The target is a DUF4406 domain-containing protein.

Target sequence: MKKIYIAHPLRGKNADIETVFENNITVDTICQNLSAIVENKDILILSPVHAFSFVSAVGDQKWVLGQCRKMLSLADEIWVFGDWENSEGCKIEIEHAKKLNIPIIFHGSETKDLYECLA

Starting nanobody (VHH), numbered sequentially along the chain: EVQLVESGGGLVQPGGSLRLSCAASGGDGNLNPVGWFRQAPGKEREFVAAINTGRGMLAYADSVKGRFTISADNSKNTAYLQMNSLKPEDTAVYYCAKRYGYGRKDWGQGTLVTVSS

A model of the two together, with the target as the first chain:
């Protein structure tokens, strides 16, 4: 079973509520598209945005980032989407993946390249 | 592409209430997730409220929080914006938008709300 961790910005630069709302829709779309691609494959999608949606995106992030690092440590690969260079959370996840020697795959804003990654 | 028709705009006195509706047709007929935006004369379009019923998510601009309520009726493919305690600064053309992520939206044509004594 291959375990794939999905990293996408959530808060943006300013943690404003519209940015959080928009990024949640984008992550939904990414995971929906991925679920169709992996339907007949032995793959587990690990989405911290969905798993920890009960934590406020505008409050203190220390605990949830710790949970994200724990979840990432269970993954075989981390797949990074969106404007990660401007995301504190994504950068923490990427640095943690490097520390653990977990392969990092960077994607564009769309999921069409996912077929190549899973072939 | 989904087609969106807003209704319910009009003239109201300060402190009054209005309920806006956004009915969706065409495309896949799915209005969720949906948001409301507004544009006052001479100003940029600004975010008002959004709902994603699949995720149980709501978002409101600070300027309307506690006064406006967004809701949706998925069986009618319709979204609503209940606007209470209206102020002159709420005067704008109100637009609903179907949201797709990545910043992509399908827009309605708008409905005018005027708050004036």
């Amino acid at each position: 079973m291959k375990k794939i961790y999905i990293a996408h910005p959530l808060r943006g630069k300013n943690a404003d509520i519209e940015t959080v709302f928009e990024n949640n829709i984008t992550v939904d779309t990414i995971c929906q598209n991925l679920s169709a691609i992996v339907e007949n494959k032995d793959i587990l999608i690990l989405s911290p945005v969905h798993a920890f949606s009960f934590v406020s995106a505008v409050g203190d992030q220390k605990w949830v980032l710790g949970q994200c690092r724990k979840m990432l440590s269970l993954a075989d690969e981390i797949w990074v989407f969106g404007d990660w260079e401007n995301s504190e959370g994504c950068k923490i996840e990427i640095e943690h993946a490097k520390k653990l020697n977990i392969p990092i795959i960077f994607h564009g804003s769309e999921t069409k390249d996912l077929y190549e990654c899973l072939a | 592409e989904v087609q969106l028709v807003e209704s319910g705009g009009g003239l109201v006195q300060p402190g009054g209430s209005l309920r806006l509706s956004c009915a969706a047709s065409g495309g896949d007929g799915n209005l969720n997730p949906v948001g409301w935006f507004r544009q006052a004369p001479g100003k940029e379009r600004e975010f008002v409220a959004a709902i994603n019923t699949g995720r149980g998510m709501l978002a409101y601009a600070d300027s309307v929080k506690g006064r406006f309520t967004i809701s949706a009726d998925n069986s009618k493919n319709t979204a609503y914006l209940q606007m209470n305690s209206l102020k002159p600064e709420d005067t704008a053309v109100y637009y609903c938008a179907k949201r797709y992520g990545y910043g992509r939206k399908d827009w309605g044509q708008g409905t005018l709300v005027t708050v004036s004594s």

All structures and outcomes here are computed predictions; none comes from an assay.

## Variant 1

The binder takes two mutations: N to T at position 52 in CDR2, and G to L at position 101 in CDR3. N52 rests against target F21, while G101 only grazes target E22, I25 and T26.

The predicted outcome is a large loss of affinity. No reliable binding pose emerges, and the starting design remains the baseline. Leucine may crowd the target helix where glycine fits, but either mutation could be responsible.

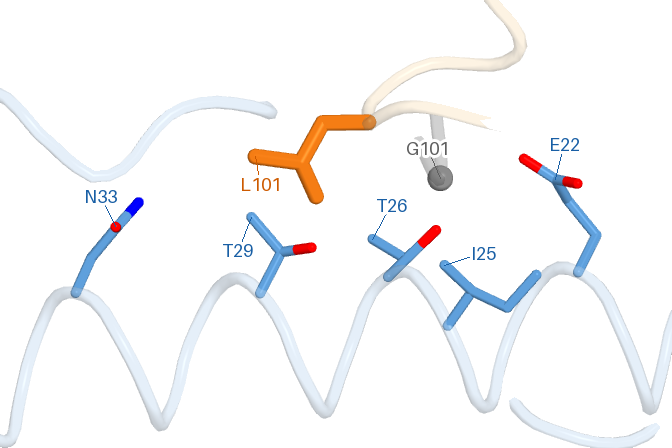
G to L at position 101, overlaid on the baseline pose near target E22, I25, T26 and T29, with the old residue gray, the new one orange and target residues blue. These views use one predicted model apiece and draw its polar contacts as dashes; the text follows the consensus of the predictions, so the two can differ.

## Variant 2

The mutations are R to Q at position 55 in CDR2 and Y to N at position 100 in CDR3. R55 lies against target N24 and D28, forming a hydrogen bond with the first and a salt bridge with the second. Y100 makes a backbone hydrogen bond to target T29.

For this variant, the predicted strength of binding shrinks sharply, and the baseline stands. The complex cannot be modelled with confidence. Neutral glutamine cannot form a salt bridge, which is one plausible cost, though the loss of the tyrosine may also matter.

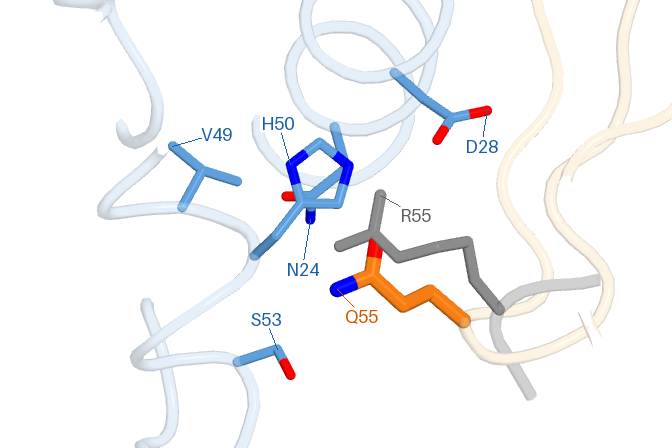
R to Q at position 55, near target N24, D28 and H50.

## Variant 3

This variant pairs R to K at position 55 with G to A at position 101. R55 is the charged partner of target D28, and G101 skims the target helix.

The expectation is that the pair leaves binding about the same, so it is not adopted. K55 keeps the salt bridge to D28 but loses target N24, while A101 meets target T26 and T29. Binder K105 gains a salt bridge to target E22. Meanwhile, R99 leaves target I25, and the backbone hydrogen bonds from Y100 to target T29 and from Y102 to target E22 disappear. Gains and losses may roughly cancel.

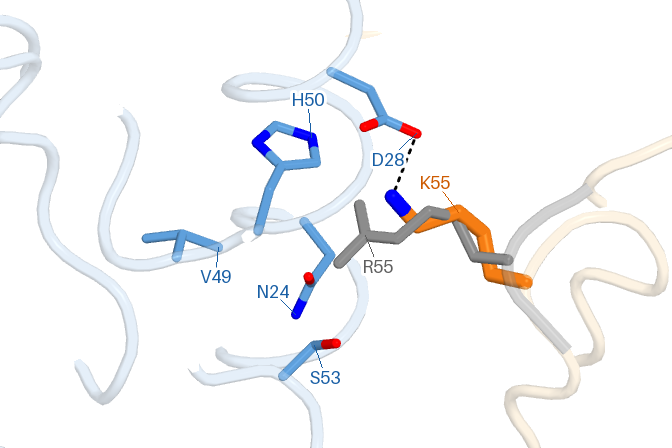
R to K at position 55, beside target N24, D28 and H50.

## Variant 4

Here the mutations are L to Y at position 58 in CDR2 and G to H at position 101. Both old residues make only glancing contact, L58 with target F21 and G101 with target E22, I25 and T26.

The model estimates that the pair diminishes binding, and both are discarded. One of the new rings may lack room, but the pose is too uncertain to show which, if either.

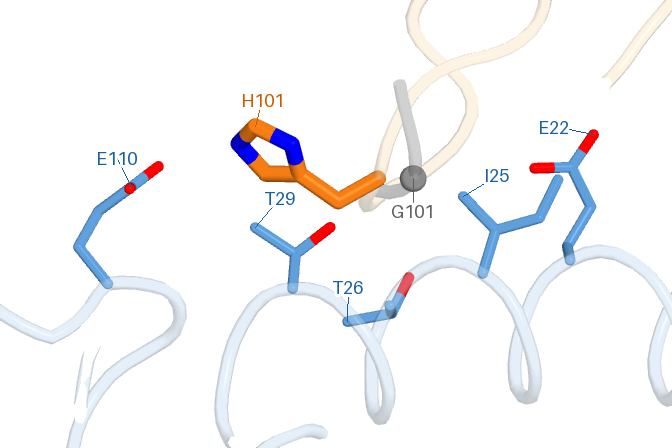
G to H at position 101, near target E22, I25, T26 and T29.

## Variant 5

The single mutation is Y to Q at position 100, where the binder makes a backbone hydrogen bond to target T29.

The predicted outcome is a large loss of affinity, with no dependable pose, so Y100 stays. The contacts do not explain this, since glutamine has the same backbone. Perhaps the aromatic ring helps hold CDR3 in shape.

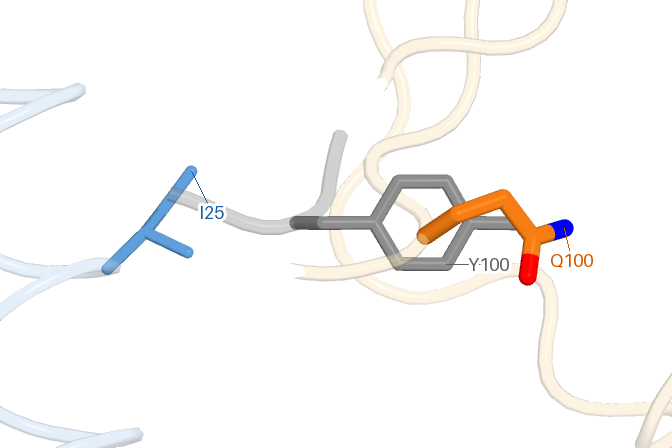
Y to Q at position 100, overlaid on the baseline pose beside target I25.

## Variant 6

Both mutations fall in CDR2: R to Y at position 55 and A to V at position 59. R55 engages target N24 and D28, and A59 sits against target I17 and F21.

For this variant, the computed strength of binding falls steeply, and neither mutation is kept. The binder's placement is unresolved. Tyrosine removes the positive charge facing D28, and branched valine may be too wide for alanine's space; these effects cannot be separated here.

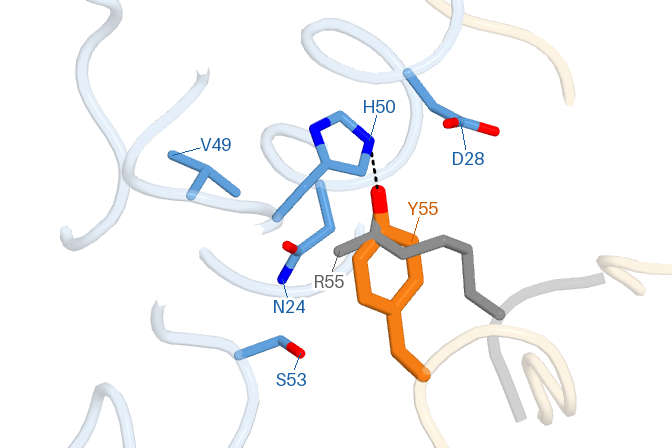
R to Y at position 55, near target N24, D28 and H50.

## Variant 7

This variant combines M to L at position 57 in CDR2 with G to K at position 103 in CDR3. M57 lies across target F21 and N24, and G103 makes a backbone hydrogen bond to target E22.

The pair is expected to weaken binding greatly, and the baseline is unchanged. No trustworthy pose is available. Although lysine could in principle pair with E22, the loop may need glycine's small size or flexibility. Leucine may also fit F21 less well than the more pliable methionine.

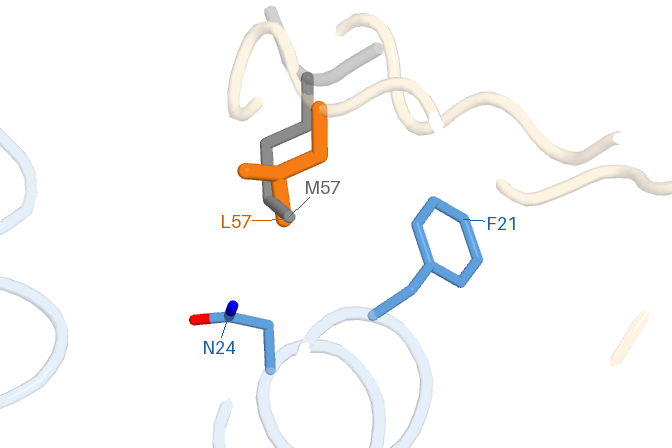
M to L at position 57, beside target F21 and N24.

## Variant 8

The mutation R to Q at position 55 now appears alone. It replaces the arginine that bonds to target N24 and D28.

The model estimates that it greatly diminishes binding, and finds no convincing pose. R55 is retained. This mutation is thus enough to produce a loss of the kind seen in variant 2. Glutamine can still form hydrogen bonds, so the missing charge or the shorter reach is the likely cause.

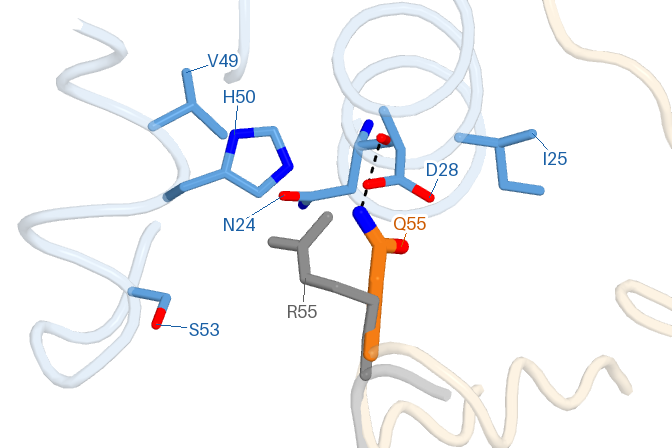
R to Q at position 55, near target N24, I25, D28 and H50.

## Variant 9

The mutations are N to M at position 52 and R to K at position 55. N52 touches target F21, and R55 touches target N24 and D28.

The predicted outcome is a loss of affinity, with an uncertain pose, and the pair is dropped. Lysine is tolerated in variant 3, which casts suspicion on the longer side chain at 52. There, however, A101 may be compensating for it, so the inference is tentative.

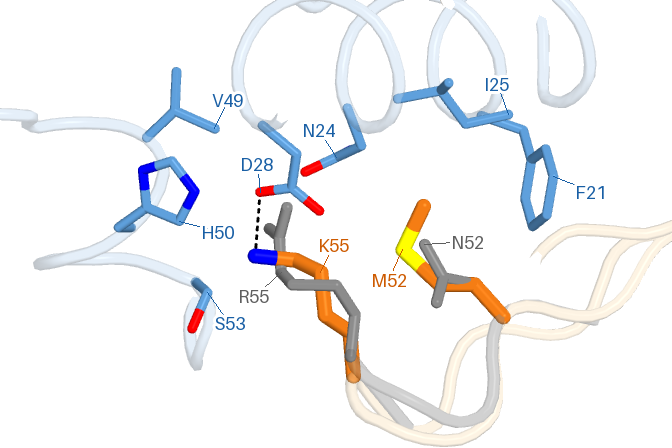
R to K at position 55 and N to M at position 52, near target F21, N24, I25 and D28.

## Variant 10

This variant makes A to P at position 50 and N to I at position 52. Both old residues belong to CDR2 and press against target F21.

The modelled strength of binding shrinks greatly, and the baseline holds. With no reliable pose, the reason is conjecture: proline may disturb the backbone, or branched isoleucine may crowd the target's aromatic ring.

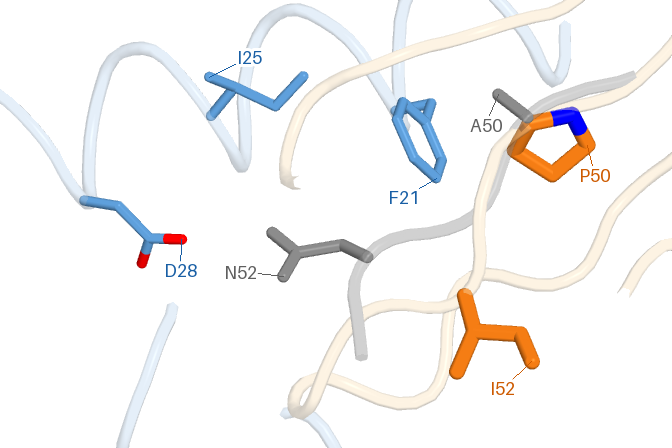
N to I at position 52 and A to P at position 50, overlaid on the baseline pose near target F21, I25 and D28.

## Variant 11

The mutations are N to F at position 52 and Y to W at position 100. N52 borders target F21, while Y100 has its backbone hydrogen bond to target T29.

The expectation is that the pair weakens binding, so neither is carried forward. The model cannot place the binder with confidence. Both side chains grow, and either may exceed the available space.

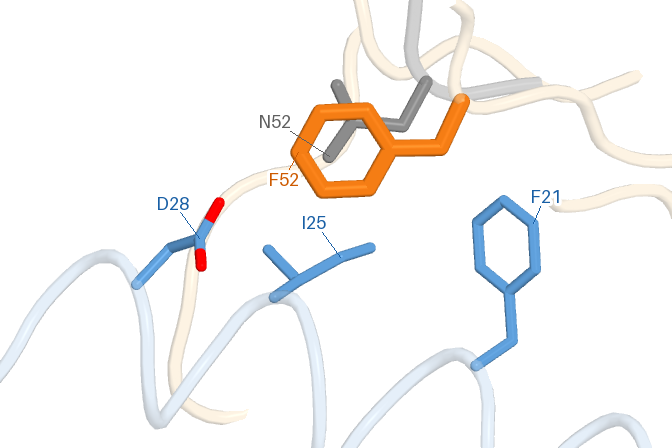
N to F at position 52, near target F21, I25 and D28.

## Variant 12

The single mutation is G to S at position 54, a CDR2 residue with no consistent contact with the target.

The model estimates that it boosts binding, and this variant becomes the baseline. S54 makes no lasting contact either, so the contacts do not account for the gain. Serine allows fewer backbone conformations than glycine and may steady the loop that presents the neighbouring R55.

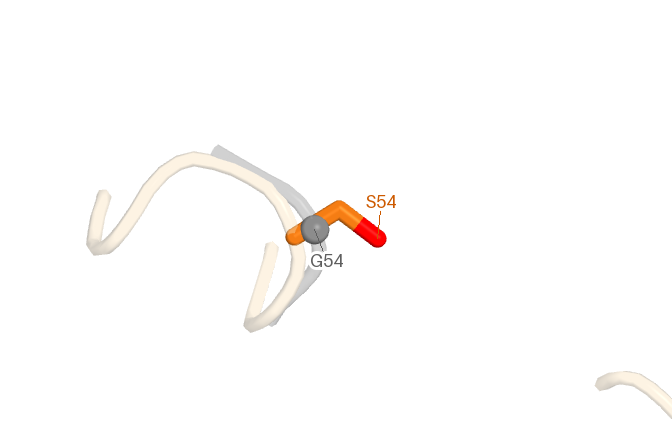
G to S at position 54, with no target residue near enough to be drawn.

## Variant 13

On the baseline carrying S54, CDR3 takes G to H at position 103 and R to K at position 104. G103 has a backbone hydrogen bond to target E22, which R104 only brushes.

The predicted outcome is a large loss of affinity, without a credible pose, and both are set aside. As in variant 7, a bulky residue replaces G103. This suggests that glycine is needed there, although a second mutation clouds each case.

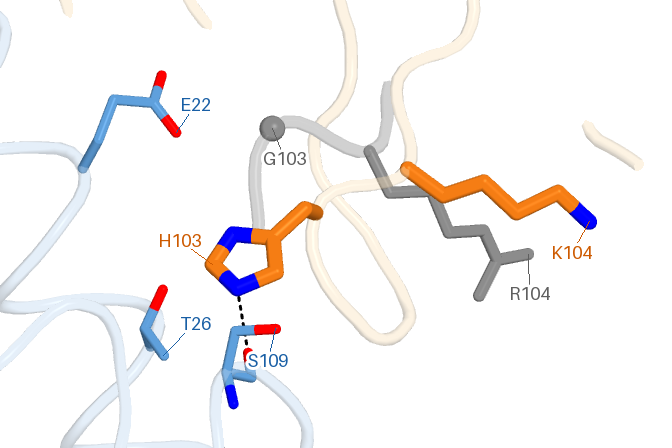
G to H at position 103 and R to K at position 104, near target E22, T26 and S109.

## Variant 14

The mutation is R to H at position 55. In the current baseline, R55 lies against target D28 and forms a salt bridge with it.

For this variant, the predicted strength of binding drops sharply, so arginine stays. H55 still touches D28 and makes a hydrogen bond to it, but the salt bridge is gone. Histidine is shorter and mostly uncharged at neutral pH, and its hydrogen bond appears to be a poor substitute for the ion pair.

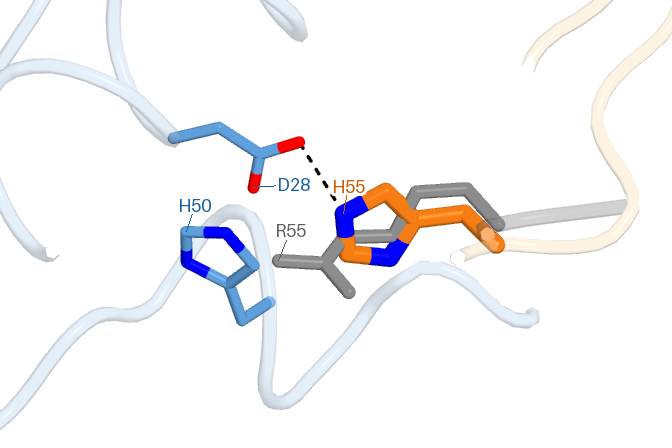
R to H at position 55, beside target D28 and H50.

## Variant 15

The mutations are P to K at position 33 in CDR1 and R to Y at position 99 in CDR3. Both old residues contact target F21 and I25, and R99 also forms a salt bridge with target E22.

The pair is expected to strengthen binding, and both join the baseline. K33 lies against target I25 and D28 and forms a salt bridge with D28. Y99 gives up the bridge to E22 but rests against F21, E22 and I25. Nearby, binder N52 gains contact with I25 and a hydrogen bond to D28, and R55 reaches target H50, while Y102 loses its backbone hydrogen bond to E22.

Another positive charge at D28 and an aromatic ring beside F21 are both plausible benefits, but neither mutation can be credited alone.

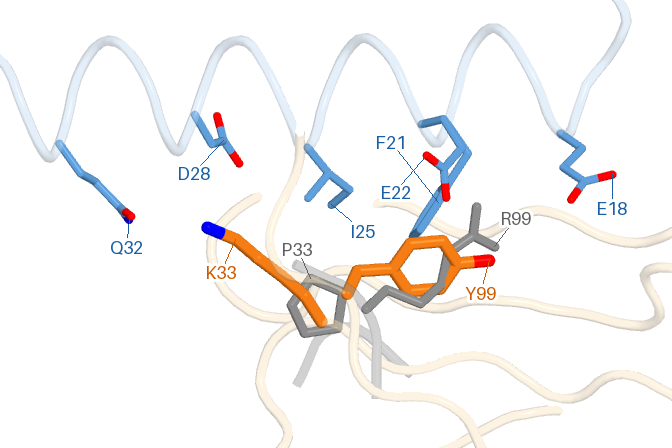
R to Y at position 99 and P to K at position 33, near target F21, E22, I25 and D28.

## Variant 16

The single mutation is Y to F at position 102 in CDR3. Y102 makes a backbone hydrogen bond to target T26 and nestles against target T26, I30 and S109.

The model estimates that binding is essentially unchanged, and the baseline keeps tyrosine. F102 preserves those contacts and adds target T29, E110 and T111. The hydroxyl therefore seems dispensable, and a wider set of contacts need not raise predicted affinity.

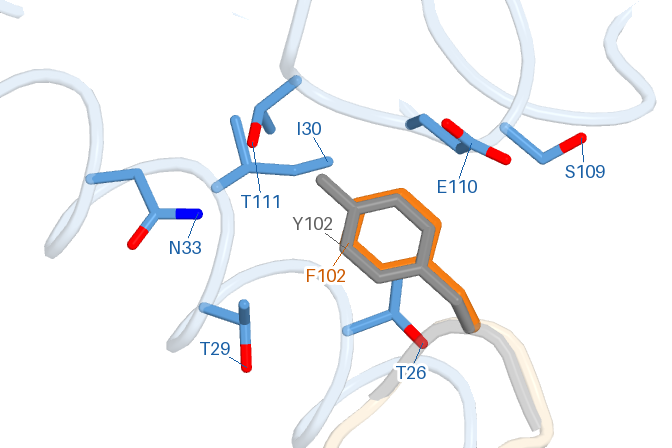
Y to F at position 102, among target T26, T29, I30, S109, E110 and T111.

## Variant 17

This variant combines N to S at position 52 with Y to F at position 102. N52 now touches target F21 and I25 and hydrogen bonds to target D28. Y102 contacts target T26, I30 and S109.

The predicted outcome is a gain of affinity, and both mutations enter the baseline. S52 touches only F21, and F102 makes the same contacts as in variant 16. Binder R55 settles against target N24 and D28, while Y99 loses contact with target I25.

Because F102 alone changes little, the gain points to S52, by itself or together with F102. The smaller serine may leave R55 room to lie closer to the helix.

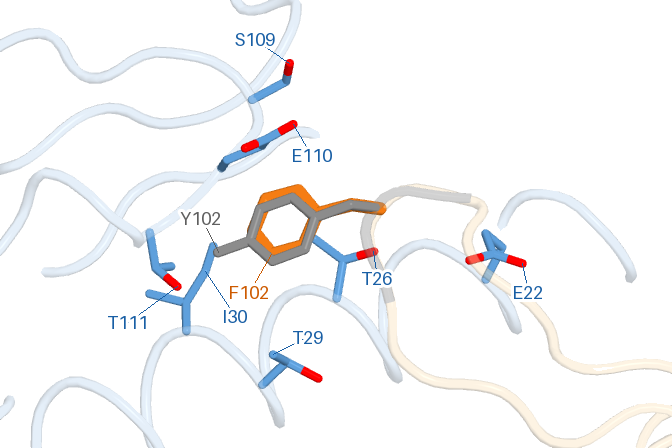
Y to F at position 102, near target E22, T26, T29, I30 and S109 to T111.

## Variant 18

The mutation is G to E at position 101. G101 makes only light contact with target E22, I25, T26 and T29.

For this variant, the computed strength of binding shrinks, and glycine is kept. E101 presses against T26 and T29. Binder Y100 loses its backbone hydrogen bond to T29, and F102 leaves T29 while reaching target F81 and G82. Binder F37 meets target E18, and R55 no longer rests against target N24. The added bulk probably displaces CDR3, and a negative charge may be unwelcome beside this acidic helix.

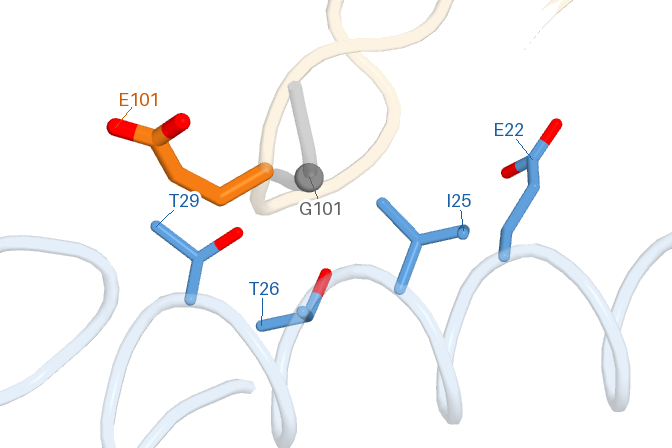
G to E at position 101, near target E22, I25, T26 and T29.

## Variant 19

The mutations are R to T at position 55 and F to L at position 102. R55 touches target N24, D28 and H50, with a hydrogen bond to N24 and a salt bridge to D28. F102 spans target T26, T29, I30 and the loop from S109 to T111.

The expectation is that the pair weakens binding, so the baseline is retained. T55 scarcely reaches D28 and H50, and L102 keeps only its contact and backbone hydrogen bond with T26. Binder G103 loses its backbone hydrogen bond to target E22, although M57 picks up target V20. Both shorter side chains give up interactions, and either could explain the decline.

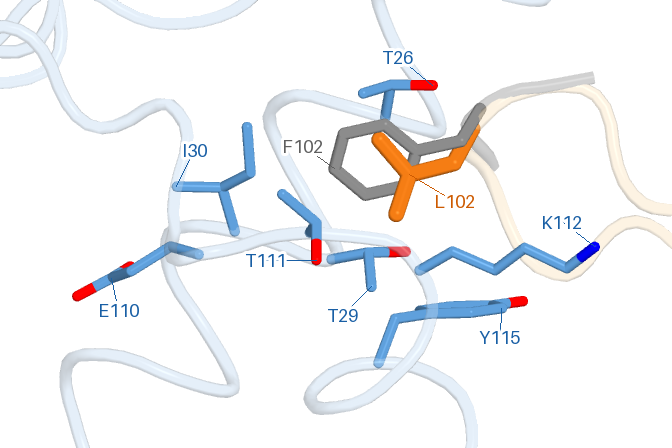
F to L at position 102, near target T26, T29, I30, E110 and T111.

## The resulting design

The best design is variant 17, which is predicted to bind far better than the starting nanobody and has a confidently modelled interface. It carries P to K at position 33, N to S at position 52, G to S at position 54, R to Y at position 99 and Y to F at position 102.

Final sequence: EVQLVESGGGLVQPGGSLRLSCAASGGDGNLNKVGWFRQAPGKEREFVAAISTSRGMLAYADSVKGRFTISADNSKNTAYLQMNSLKPEDTAVYYCAKYYGFGRKDWGQGTLVTVSS

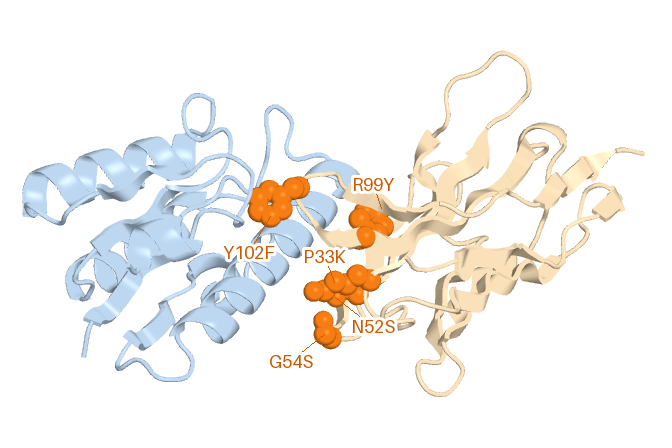
The whole final complex, with the target pale blue, the binder pale orange and the side chains that differ from the start as orange spheres.

## What this target wants from a binder

The predictions favor a binder that matches both the acidic and the hydrophobic side chains of the target's helical surface. Target D28 is best met by long, positively charged side chains, here K33 and R55, and target E22 pairs with binder K105. Around target F21, the favored arrangement has small residues at binder positions 50, 52 and 59, together with M57 and the aromatic Y99. Framework residue F47 covers target E18. Serine is preferred to glycine at binder position 54, despite making no steady contact.

In CDR3, binder positions 100, 102 and 103 make backbone hydrogen bonds to target T29, T26 and E22, respectively. The predictions favor keeping tyrosine at 100, an aromatic ring at 102 that reaches the target loop at S109, and glycine at 101 and 103.

The clearest things to avoid in the binder are removing the positive charge at 55, glutamine at 100 and glutamate at 101. Bulky or branched residues at 52, large ones at 103 and other large ones at 101 also accompany weaker predicted binding, though that evidence comes only from paired mutations.